# Tuning a minibinder against a fasciclin domain

The target is a fasciclin domain-containing protein, possibly represented here by one domain, and the binder is a 94-residue minibinder.

Target sequence: MRKSESEMDIVETAKHAGAFGTLLTAVGEAGLAKTLKGKGPFTVFAPTDAAFEKIPKDVLSAVLKDKRRLTQILTYHVVAGKVMSKDAKGCAKTIEGHEICFHGGRNMKVEDAVIVQKDIECSNGVIHVIDSVLMPN

Starting binder: PSISGMTREEVVRVLRELVILGARELLEIAEGQDLSYEDFEAGAALLFEVEVNEFFPEEGEQDRALEMRDEFLEEEFERIVDEFYEEHLRRRAQ

A model of the two together, with the target as the first chain:
């Protein structure tokens, strides 16, 4: 019997997938990698590299240089606990402190971002892949 | 501030305060939500790391601060988180 994909933590899973280079760089710059590799459980809404490309380059560069803003944005993508798609109803408070809200329909969304791949189980939580970066107000 | 400019006792005292701050922040975030102890602990740990990164902004100091928490504050981290989780449960029971 093959081992479950869930034997990798969130950070390892994102690295193995190969589509989250900017996210992983941002997590490292913000100094958040160690806890995201820890016990958990966490739910991470993971923007792809393509999602980051939707941000004007000067804006992205400025955010990556502003550790406080970067931390705010990154923690807006994290919910404490394991939120599977079947439980993703209404709104949830992020570690940043504000809510993100789920929407059903043809495509499952969190805020304005489409969840393009859901329920990626990791050893310490779950990843939902999104097509745009979530920005707290 | 920098860890290298502080005594071990001073750093540990600051780290304890940052554990409390992170757990208090999570208590506020979790208002209206039913978090398990494990969910609460995970959130508190992440917010502690955020607070450490803000207080000790120099590169390399975050890793050292986390090591010192694990070495000197492991039991106290658990006790603080337990206290704030009990308050979370009390608020949910209202």
């Amino acid at each position: 019997m093959r081992k479950s994909e869930s034997e990798m933590d969130i950070v390892e899973t994102a690295k193995h997938a190969g589509a989250f280079g900017t996210l992983l760089t941002a997590v490292g710059e913000a100094g958040l990698a160690k806890t995201l590799k820890g016990k958990g459980p966490f739910t991470v809404f993971a923007p792809t590299d393509a999602a980051f490309e939707k941000i004007p380059k000067d804006v992205l560069s400025a955010v990556l240089k502003d550790k406080r803003r970067l931390t705010q944005i990154l923690t807006y993508h994290v919910v404490a606990g394991k939120v599977m798609s079947k439980d993703a109803k209404g709104c949830a408070k992020t570690i940043e402190g504000h809510e993100i809200c789920f929407h059903g329909g043809r495509n499952m969304k969190v805020e304005d971002a489409v969840i393009v791949q859901k329920d990626i189980e990791c050893s310490n939580g779950v990843i939902h892949v999104i097509d745009s970066v979530l920005m707290p107000n | 501030p920098s860890i290298s400019g502080m005594t071990r006792e001073e750093v540990v005292r600051v780290l304890r305060e940052l554990v409390i701050l992170g757990a208090r922040e999570l208590l506020e975030i979790a208002e209206g939500q039913d978090l398990s102890y494990e969910d609460f602990e995970a959130g508190a740990a992440l917010l502690f790391e955020v607070e450490v990164n803000e207080f000790f902004p120099e590169e390399g100091e975050q890793d050292r601060a986390l090591e010192m928490r694990d070495e000197f504050l492991e039991e106290e981290f658990e006790r603080i988180v337990d206290e704030f989780y009990e308050e979370h449960l009390r608020r949910r029971a209202q």

The target's site combines hydrophobic residues (Phe42, Val78, Ile95), a loop running through Gly40 and Pro41, and basic side chains including Lys34, Lys39, Arg68 and Lys93. All structures and binding effects described here are computed, not measured. Each design is built on, and compared with, the best so far, called the incumbent.

## Design 1: E41W/L47W

In binder helix 2, Glu41 forms a salt bridge with target Lys39, and Leu47 rests against target Ile95. Would two tryptophans help or hurt the predicted interaction?

Result: They hurt it badly, and the variant has no reliable modelled pose. The lost charge pair or the added bulk could be responsible.

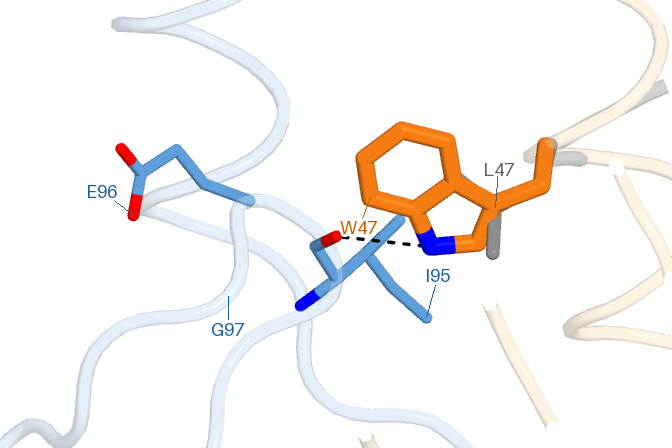
L47W beside target Ile95, Glu96 and Gly97, with the old side chain gray, the new one orange and target residues blue. The close-ups each come from a single predicted structure, whose polar contacts are dashed; a bond that most other predictions lack is treated as absent in the text.

## Design 2: Q33W

Gln33, in a binder loop, lies against target Lys93. Where does a tryptophan variant land relative to the incumbent?

Result: Far below it in predicted binding, with no dependable placement on the target. The large, rigid ring may not fit beside Lys93.

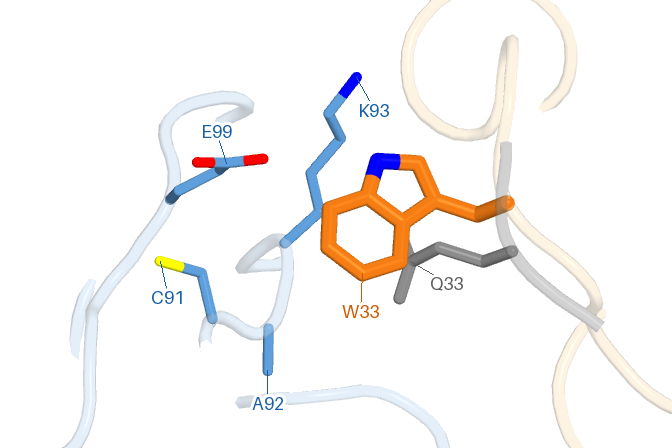
Q33W with target Cys91, Ala92, Lys93 and Glu99.

## Design 3: A42I

Ala42, in binder helix 2, nestles against target Gly40, Pro41 and Phe42. Which is predicted to bind more tightly, the isoleucine variant or the incumbent?

Result: The incumbent, by a wide margin. The variant's pose is uncertain. Alanine probably lets the helix approach the target loop more closely than a branched side chain allows.

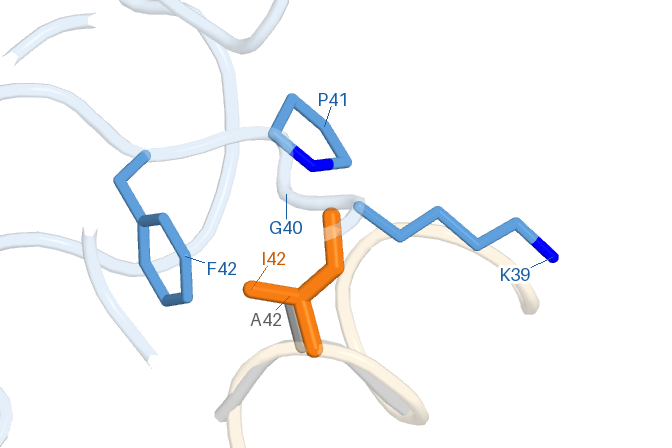
A42I laid onto the earlier design's pose, beside target Lys39, Gly40, Pro41 and Phe42.

## Design 4: L46A/D63E

Leu46, in binder helix 2, contacts target Thr35, Phe42, Val78 and Ile95, while Asp63 in helix 3 grazes target Lys34. Is this variant expected to keep, gain or lose binding?

Result: It is expected to lose a great deal, and no convincing complex emerges. Alanine probably leaves the hydrophobic patch unfilled, though this design alone cannot separate the replacements.

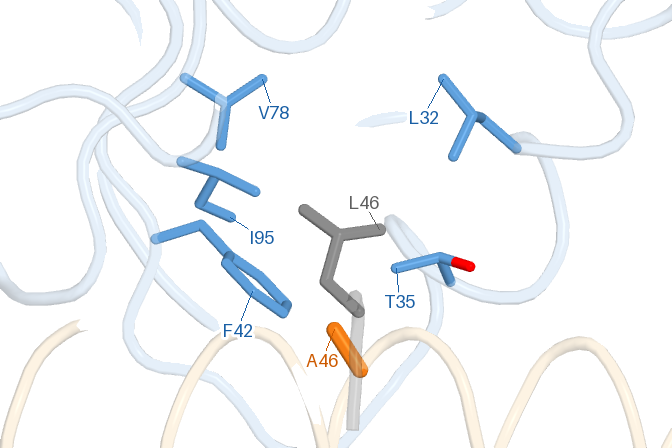
L46A with target Leu32, Thr35, Phe42, Val78 and Ile95.

## Design 5: Q33F

Phenylalanine replaces Gln33, the binder loop residue that meets target Lys93. How does predicted affinity change?

Result: It falls steeply, leaving the pose unresolved. Together with the tryptophan result, this suggests that aromatic rings suit the position poorly.

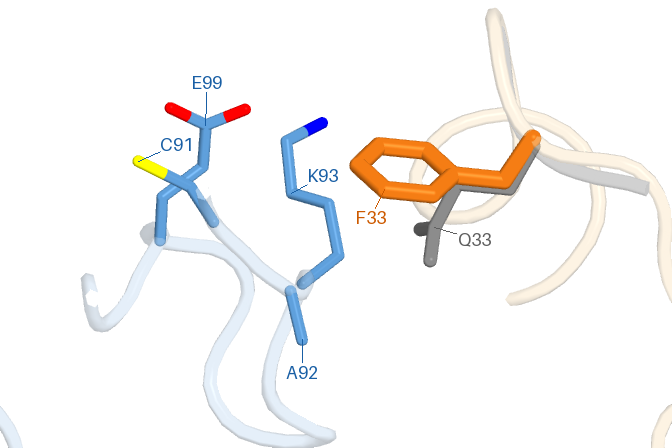
Q33F with target Cys91, Ala92, Lys93 and Glu99.

## Design 6: L46Q/E49Q

In binder helix 2, Leu46 covers the target's hydrophobic patch. Glu49 touches target Leu32 and Thr35, hydrogen bonding to the threonine's backbone and side chain. Would two glutamines help or hurt the modelled interaction?

Result: They hurt it severely, and the binder cannot be placed with confidence. A polar amide at position 46 plausibly mismatches the nonpolar surface, but neither replacement is tested alone.

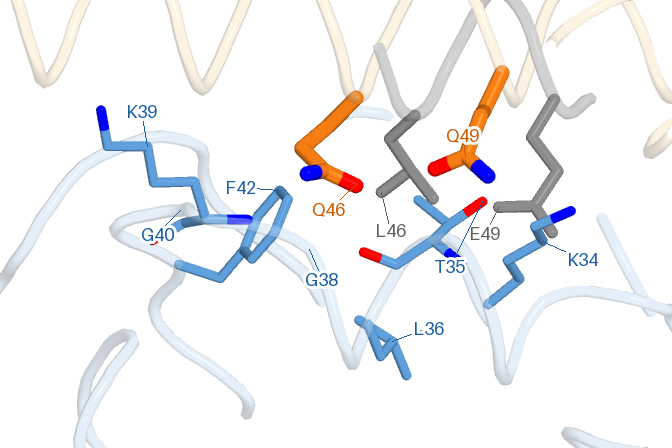
L46Q/E49Q with target residues including Lys34, Thr35, Leu36 and Phe42.

## Design 7: D63E

Asp63, in binder helix 3, only brushes target Lys34. Where does the longer glutamate put the design relative to the incumbent?

Result: On par in predicted binding, so the starting binder stays. Glu63 makes no lasting target contact. Its neutrality points to L46A as the damaging part of design 4.

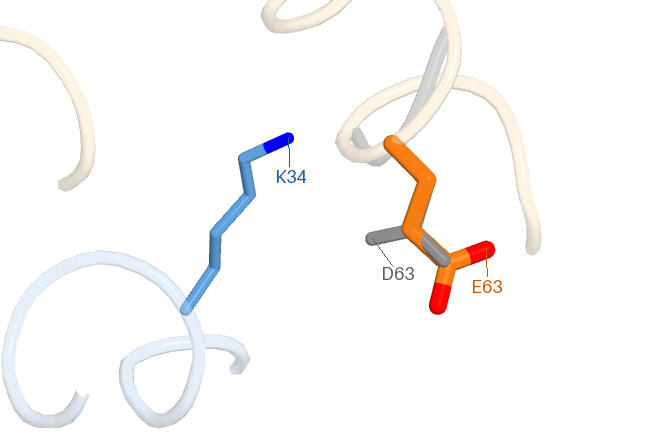
D63E with target Lys34.

## Design 8: L26M

Leu26, in binder helix 1, has no consistent contact with the target. Which is predicted to bind more tightly, the methionine variant or the incumbent?

Result: The variant, by a large margin, and it becomes the incumbent. Met26 just reaches target Ala80 and Ile95, while binder Glu49 loses contact with target Leu32. Flexible methionine may fit the edge of the hydrophobic patch better, but such light contacts do not explain so large a gain.

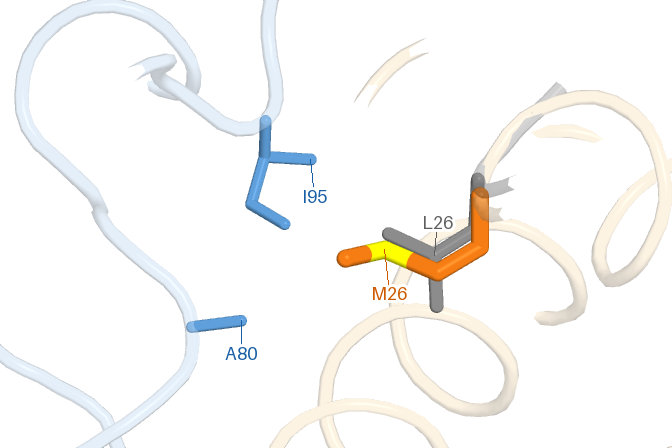
L26M with target Ala80 and Ile95.

## Design 9: I29Y/D39S

Ile29, in binder helix 1, sits against target Ile95 and Gly97, and Asp39 in helix 2 meets target Gly81. Is the variant expected to keep, gain or lose binding?

Result: A heavy loss is expected. Tyr29 contacts target Ala80, Lys93, Thr94 and Ile95 and hydrogen bonds to the backbones of Ala80 and Lys93. Ser39 skims target Pro41, Ala80 and Gly81, and binder Ala42 parts from Pro41. The ring may displace the binder despite its new bonds, although the serine could contribute.

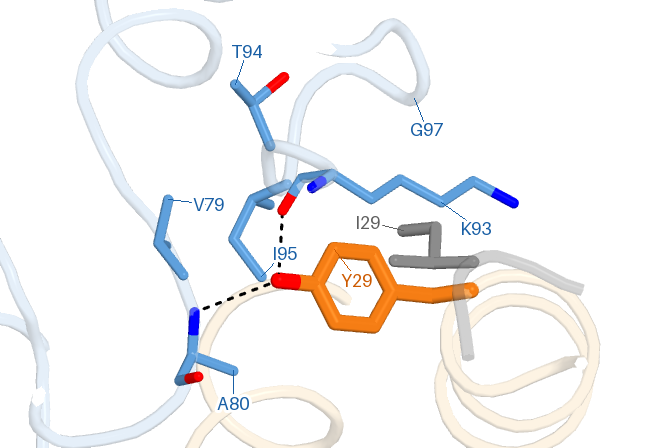
I29Y with target residues including Ala80, Lys93, Thr94 and Ile95.

## Design 10: N53D/E54W

In binder helix 2, Asn53 hydrogen bonds to the backbone of target Gly31, and Glu54 pairs with target Arg68. What do these replacements do to predicted affinity?

Result: It drops sharply. Asp53 trades the backbone bond for a salt bridge with target Lys67, and Trp54 lies against Arg68 without balancing its charge. The new contacts apparently cannot make up for the original polar ones.

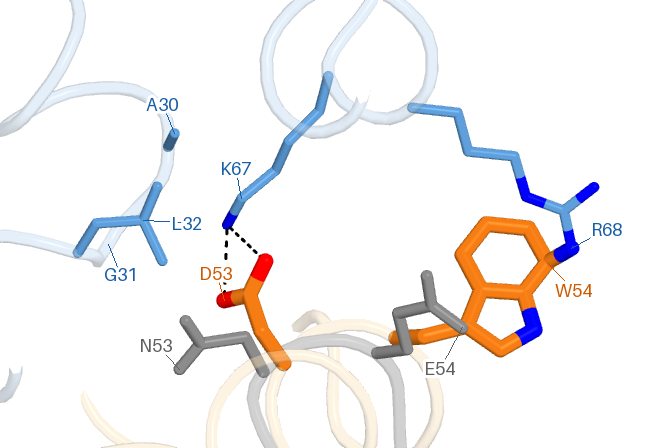
N53D/E54W with target Ala30, Gly31, Leu32, Lys67 and Arg68.

## Design 11: Q33S

Binder loop residue Gln33 leans on target Lys93. Would a small serine help or hurt the predicted interaction?

Result: It hurts. Ser33 has no steady hold on the target, although binder Glu49 and Asn53 gain packing against target Leu32 and Gly31, respectively. Serine is probably too short to reach Lys93.

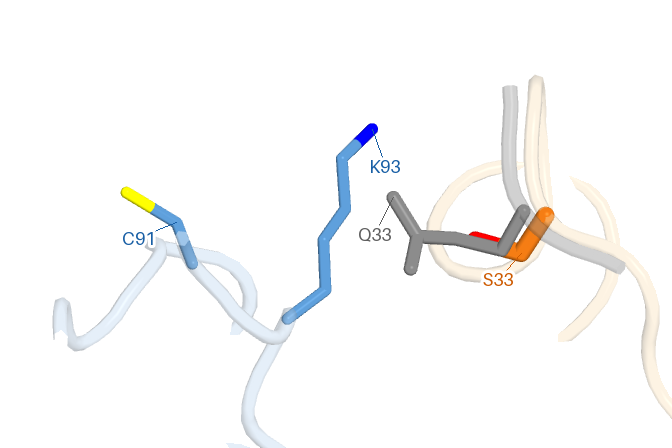
Q33S with target Cys91 and Lys93.

## Design 12: E25R/E67D

Neither Glu25 in binder helix 1 nor Glu67 in helix 3 consistently touches the target. Where does this variant land relative to the incumbent?

Result: Above it in predicted binding, so both replacements are carried forward with L26M. Asp67 forms a salt bridge with target Lys34, Arg25 grazes target Glu96, and binder Glu49 regains target Leu32. Better charge pairing at either replaced position could account for the gain.

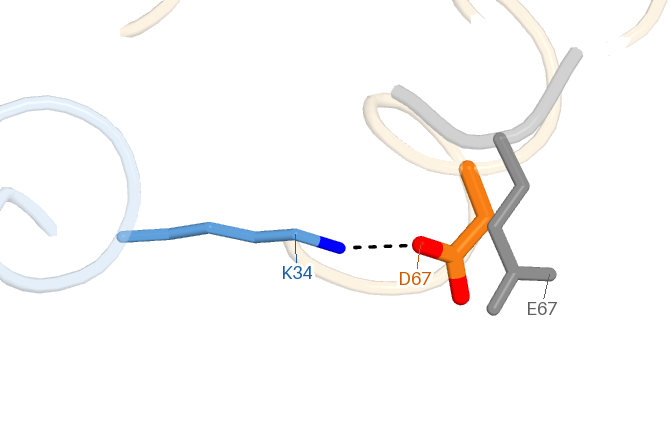
E67D with target Lys34.

## Design 13: L47Y/P57K

Leu47, in binder helix 2, contacts target Ile95, while binder loop residue Pro57 lightly meets target Lys67. Which is predicted to bind more tightly, the variant or the incumbent?

Result: The incumbent, by far. Tyr47 keeps the Ile95 contact and hydrogen bonds to its backbone, but binder Ile29 shifts from Ile95 to target Lys93. Lys57 finds no regular partner. Both aromatic replacements of Leu47 accompany large losses, which suggests crowding, though neither is isolated.

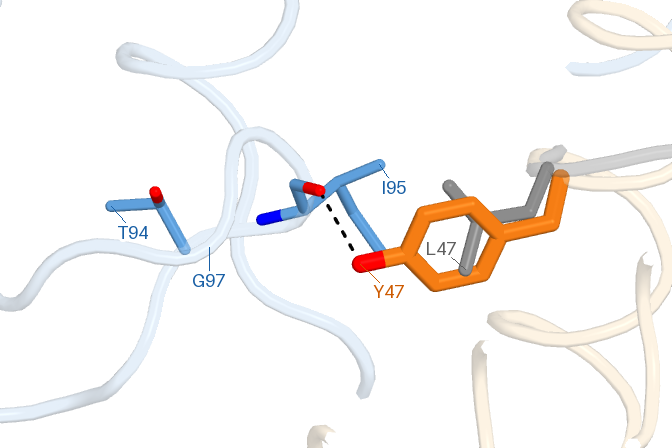
L47Y with target Thr94, Ile95 and Gly97.

## Design 14: A42I

Ala42, in binder helix 2, still fits against target Gly40, Pro41 and Phe42. With isoleucine there, is the updated binder expected to keep, gain or lose binding?

Result: A large loss is expected, again without a trustworthy pose. The improvements elsewhere seem to create no extra room at this loop.

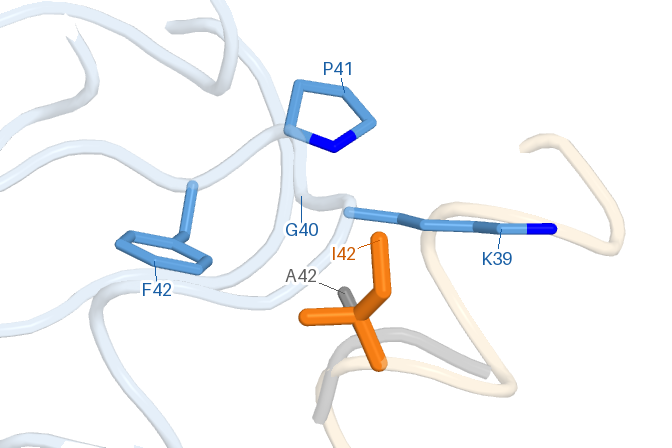
A42I with target Lys39, Gly40, Pro41 and Phe42.

## Design 15: E49Q/E61D

Glu49, in binder helix 2, touches target Leu32 and Thr35 and hydrogen bonds to the latter. Glu61 in helix 3 has no persistent target contact. How does predicted affinity respond to replacing both?

Result: It rises, and this design becomes the incumbent. Gln49 keeps the packing without the hydrogen bonds, and Asp61 remains unengaged. Binder Leu46 shifts from target Thr35 to Leu36, while binder Asp63 and Leu66 settle against target Lys34 and Thr35, respectively.

A neutral amide may be easier to bury than a carboxylate, though E61D could also matter. The result makes L46Q the likelier cause of the loss in design 6.

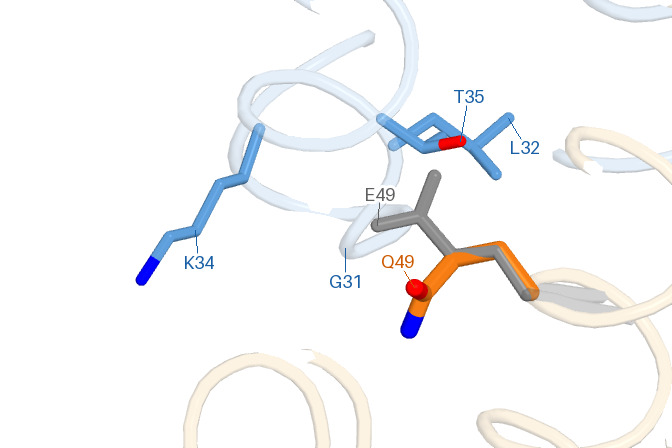
E49Q with target Gly31, Leu32, Lys34 and Thr35.

## Design 16: Q33I/D67E

Binder loop residue Gln33 touches target Lys93, and Asp67 in helix 3 pairs with target Lys34. Would these replacements help or hurt the predicted interaction?

Result: Neither, really, and the incumbent stays. Ile33 preserves the packing and Glu67 the salt bridge. Target Thr35 regains binder Leu46 and hydrogen bonds to binder Gln49, but loses binder Leu66. A medium-sized side chain seems sufficient at position 33, as does either acid at 67.

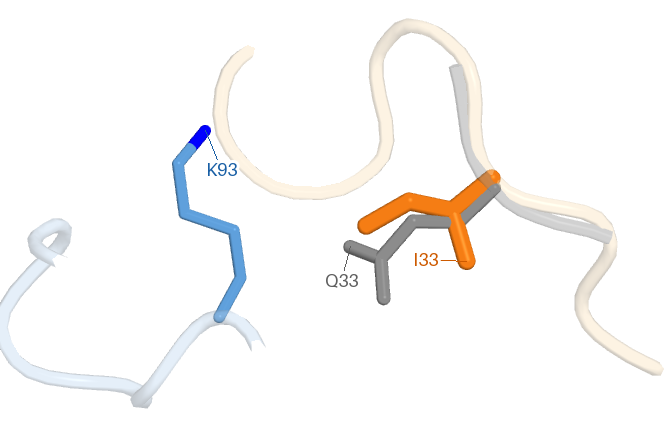
Q33I with target Lys93.

## Design 17: E28Q/D39S

Glu28, in binder helix 1, brushes target Lys93, and Asp39 in helix 2 rests on target Gly81. Where does this variant land relative to the incumbent?

Result: Level in predicted binding, so neither replacement is kept. Gln28 still brushes Lys93, and Ser39 lightly touches target Pro41, Ala80 and Gly81. Serine appears tolerable here, which makes I29Y the more probable problem in design 9.

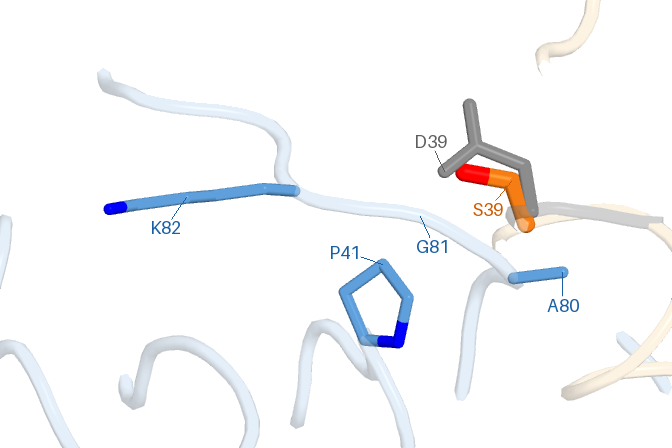
D39S with target Pro41, Ala80, Gly81 and Lys82.

## Which design ranks highest?

Design 15, carrying E25R/L26M/E49Q/E61D/E67D, ranks far above the start in predicted binding, and its interface is modelled with confidence.

Final binder: PSISGMTREEVVRVLRELVILGARRMLEIAEGQDLSYEDFEAGAALLFQVEVNEFFPEEGDQDRALDMRDEFLEEEFERIVDEFYEEHLRRRAQ

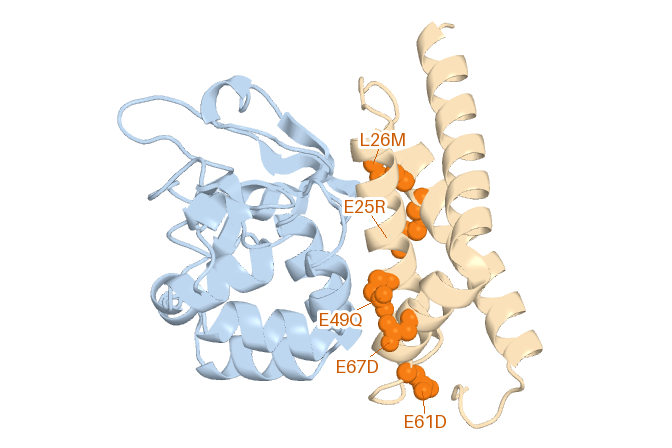
The final complex, with the target pale blue, the binder pale orange and side chains that differ from the start as orange spheres.

## What does this target want from a binder?

The predictions favor a close-fitting helix 2, with small Ala42 against the target's Gly40 and Pro41, and Leu46 on target Phe42, Val78 and Ile95. Aliphatic binder residues Ile29 and Leu47 also meet Ile95, and nearby Met26 is the only replacement that improves predicted binding when tested alone.

Around this core, the favored binder places Gln49 against target Leu32 and Thr35, and Asn53 against the backbone of target Ala30 and Gly31. Its acids at positions 41, 54 and 67 pair with target Lys39, Arg68 and Lys34, respectively, though their individual contributions are not isolated. Binder position 33 appears to need a medium-sized side chain, such as glutamine or isoleucine, beside target Lys93.

The predictions argue against isoleucine at binder position 42 and against aromatics or serine at 33. On the less direct evidence of paired replacements, they also disfavor a small or polar residue at 46, aromatics at 29 or 47, and N53D/E54W. Added hydrogen bonds do not by themselves signal better predicted binding, especially when the surrounding packing is disturbed.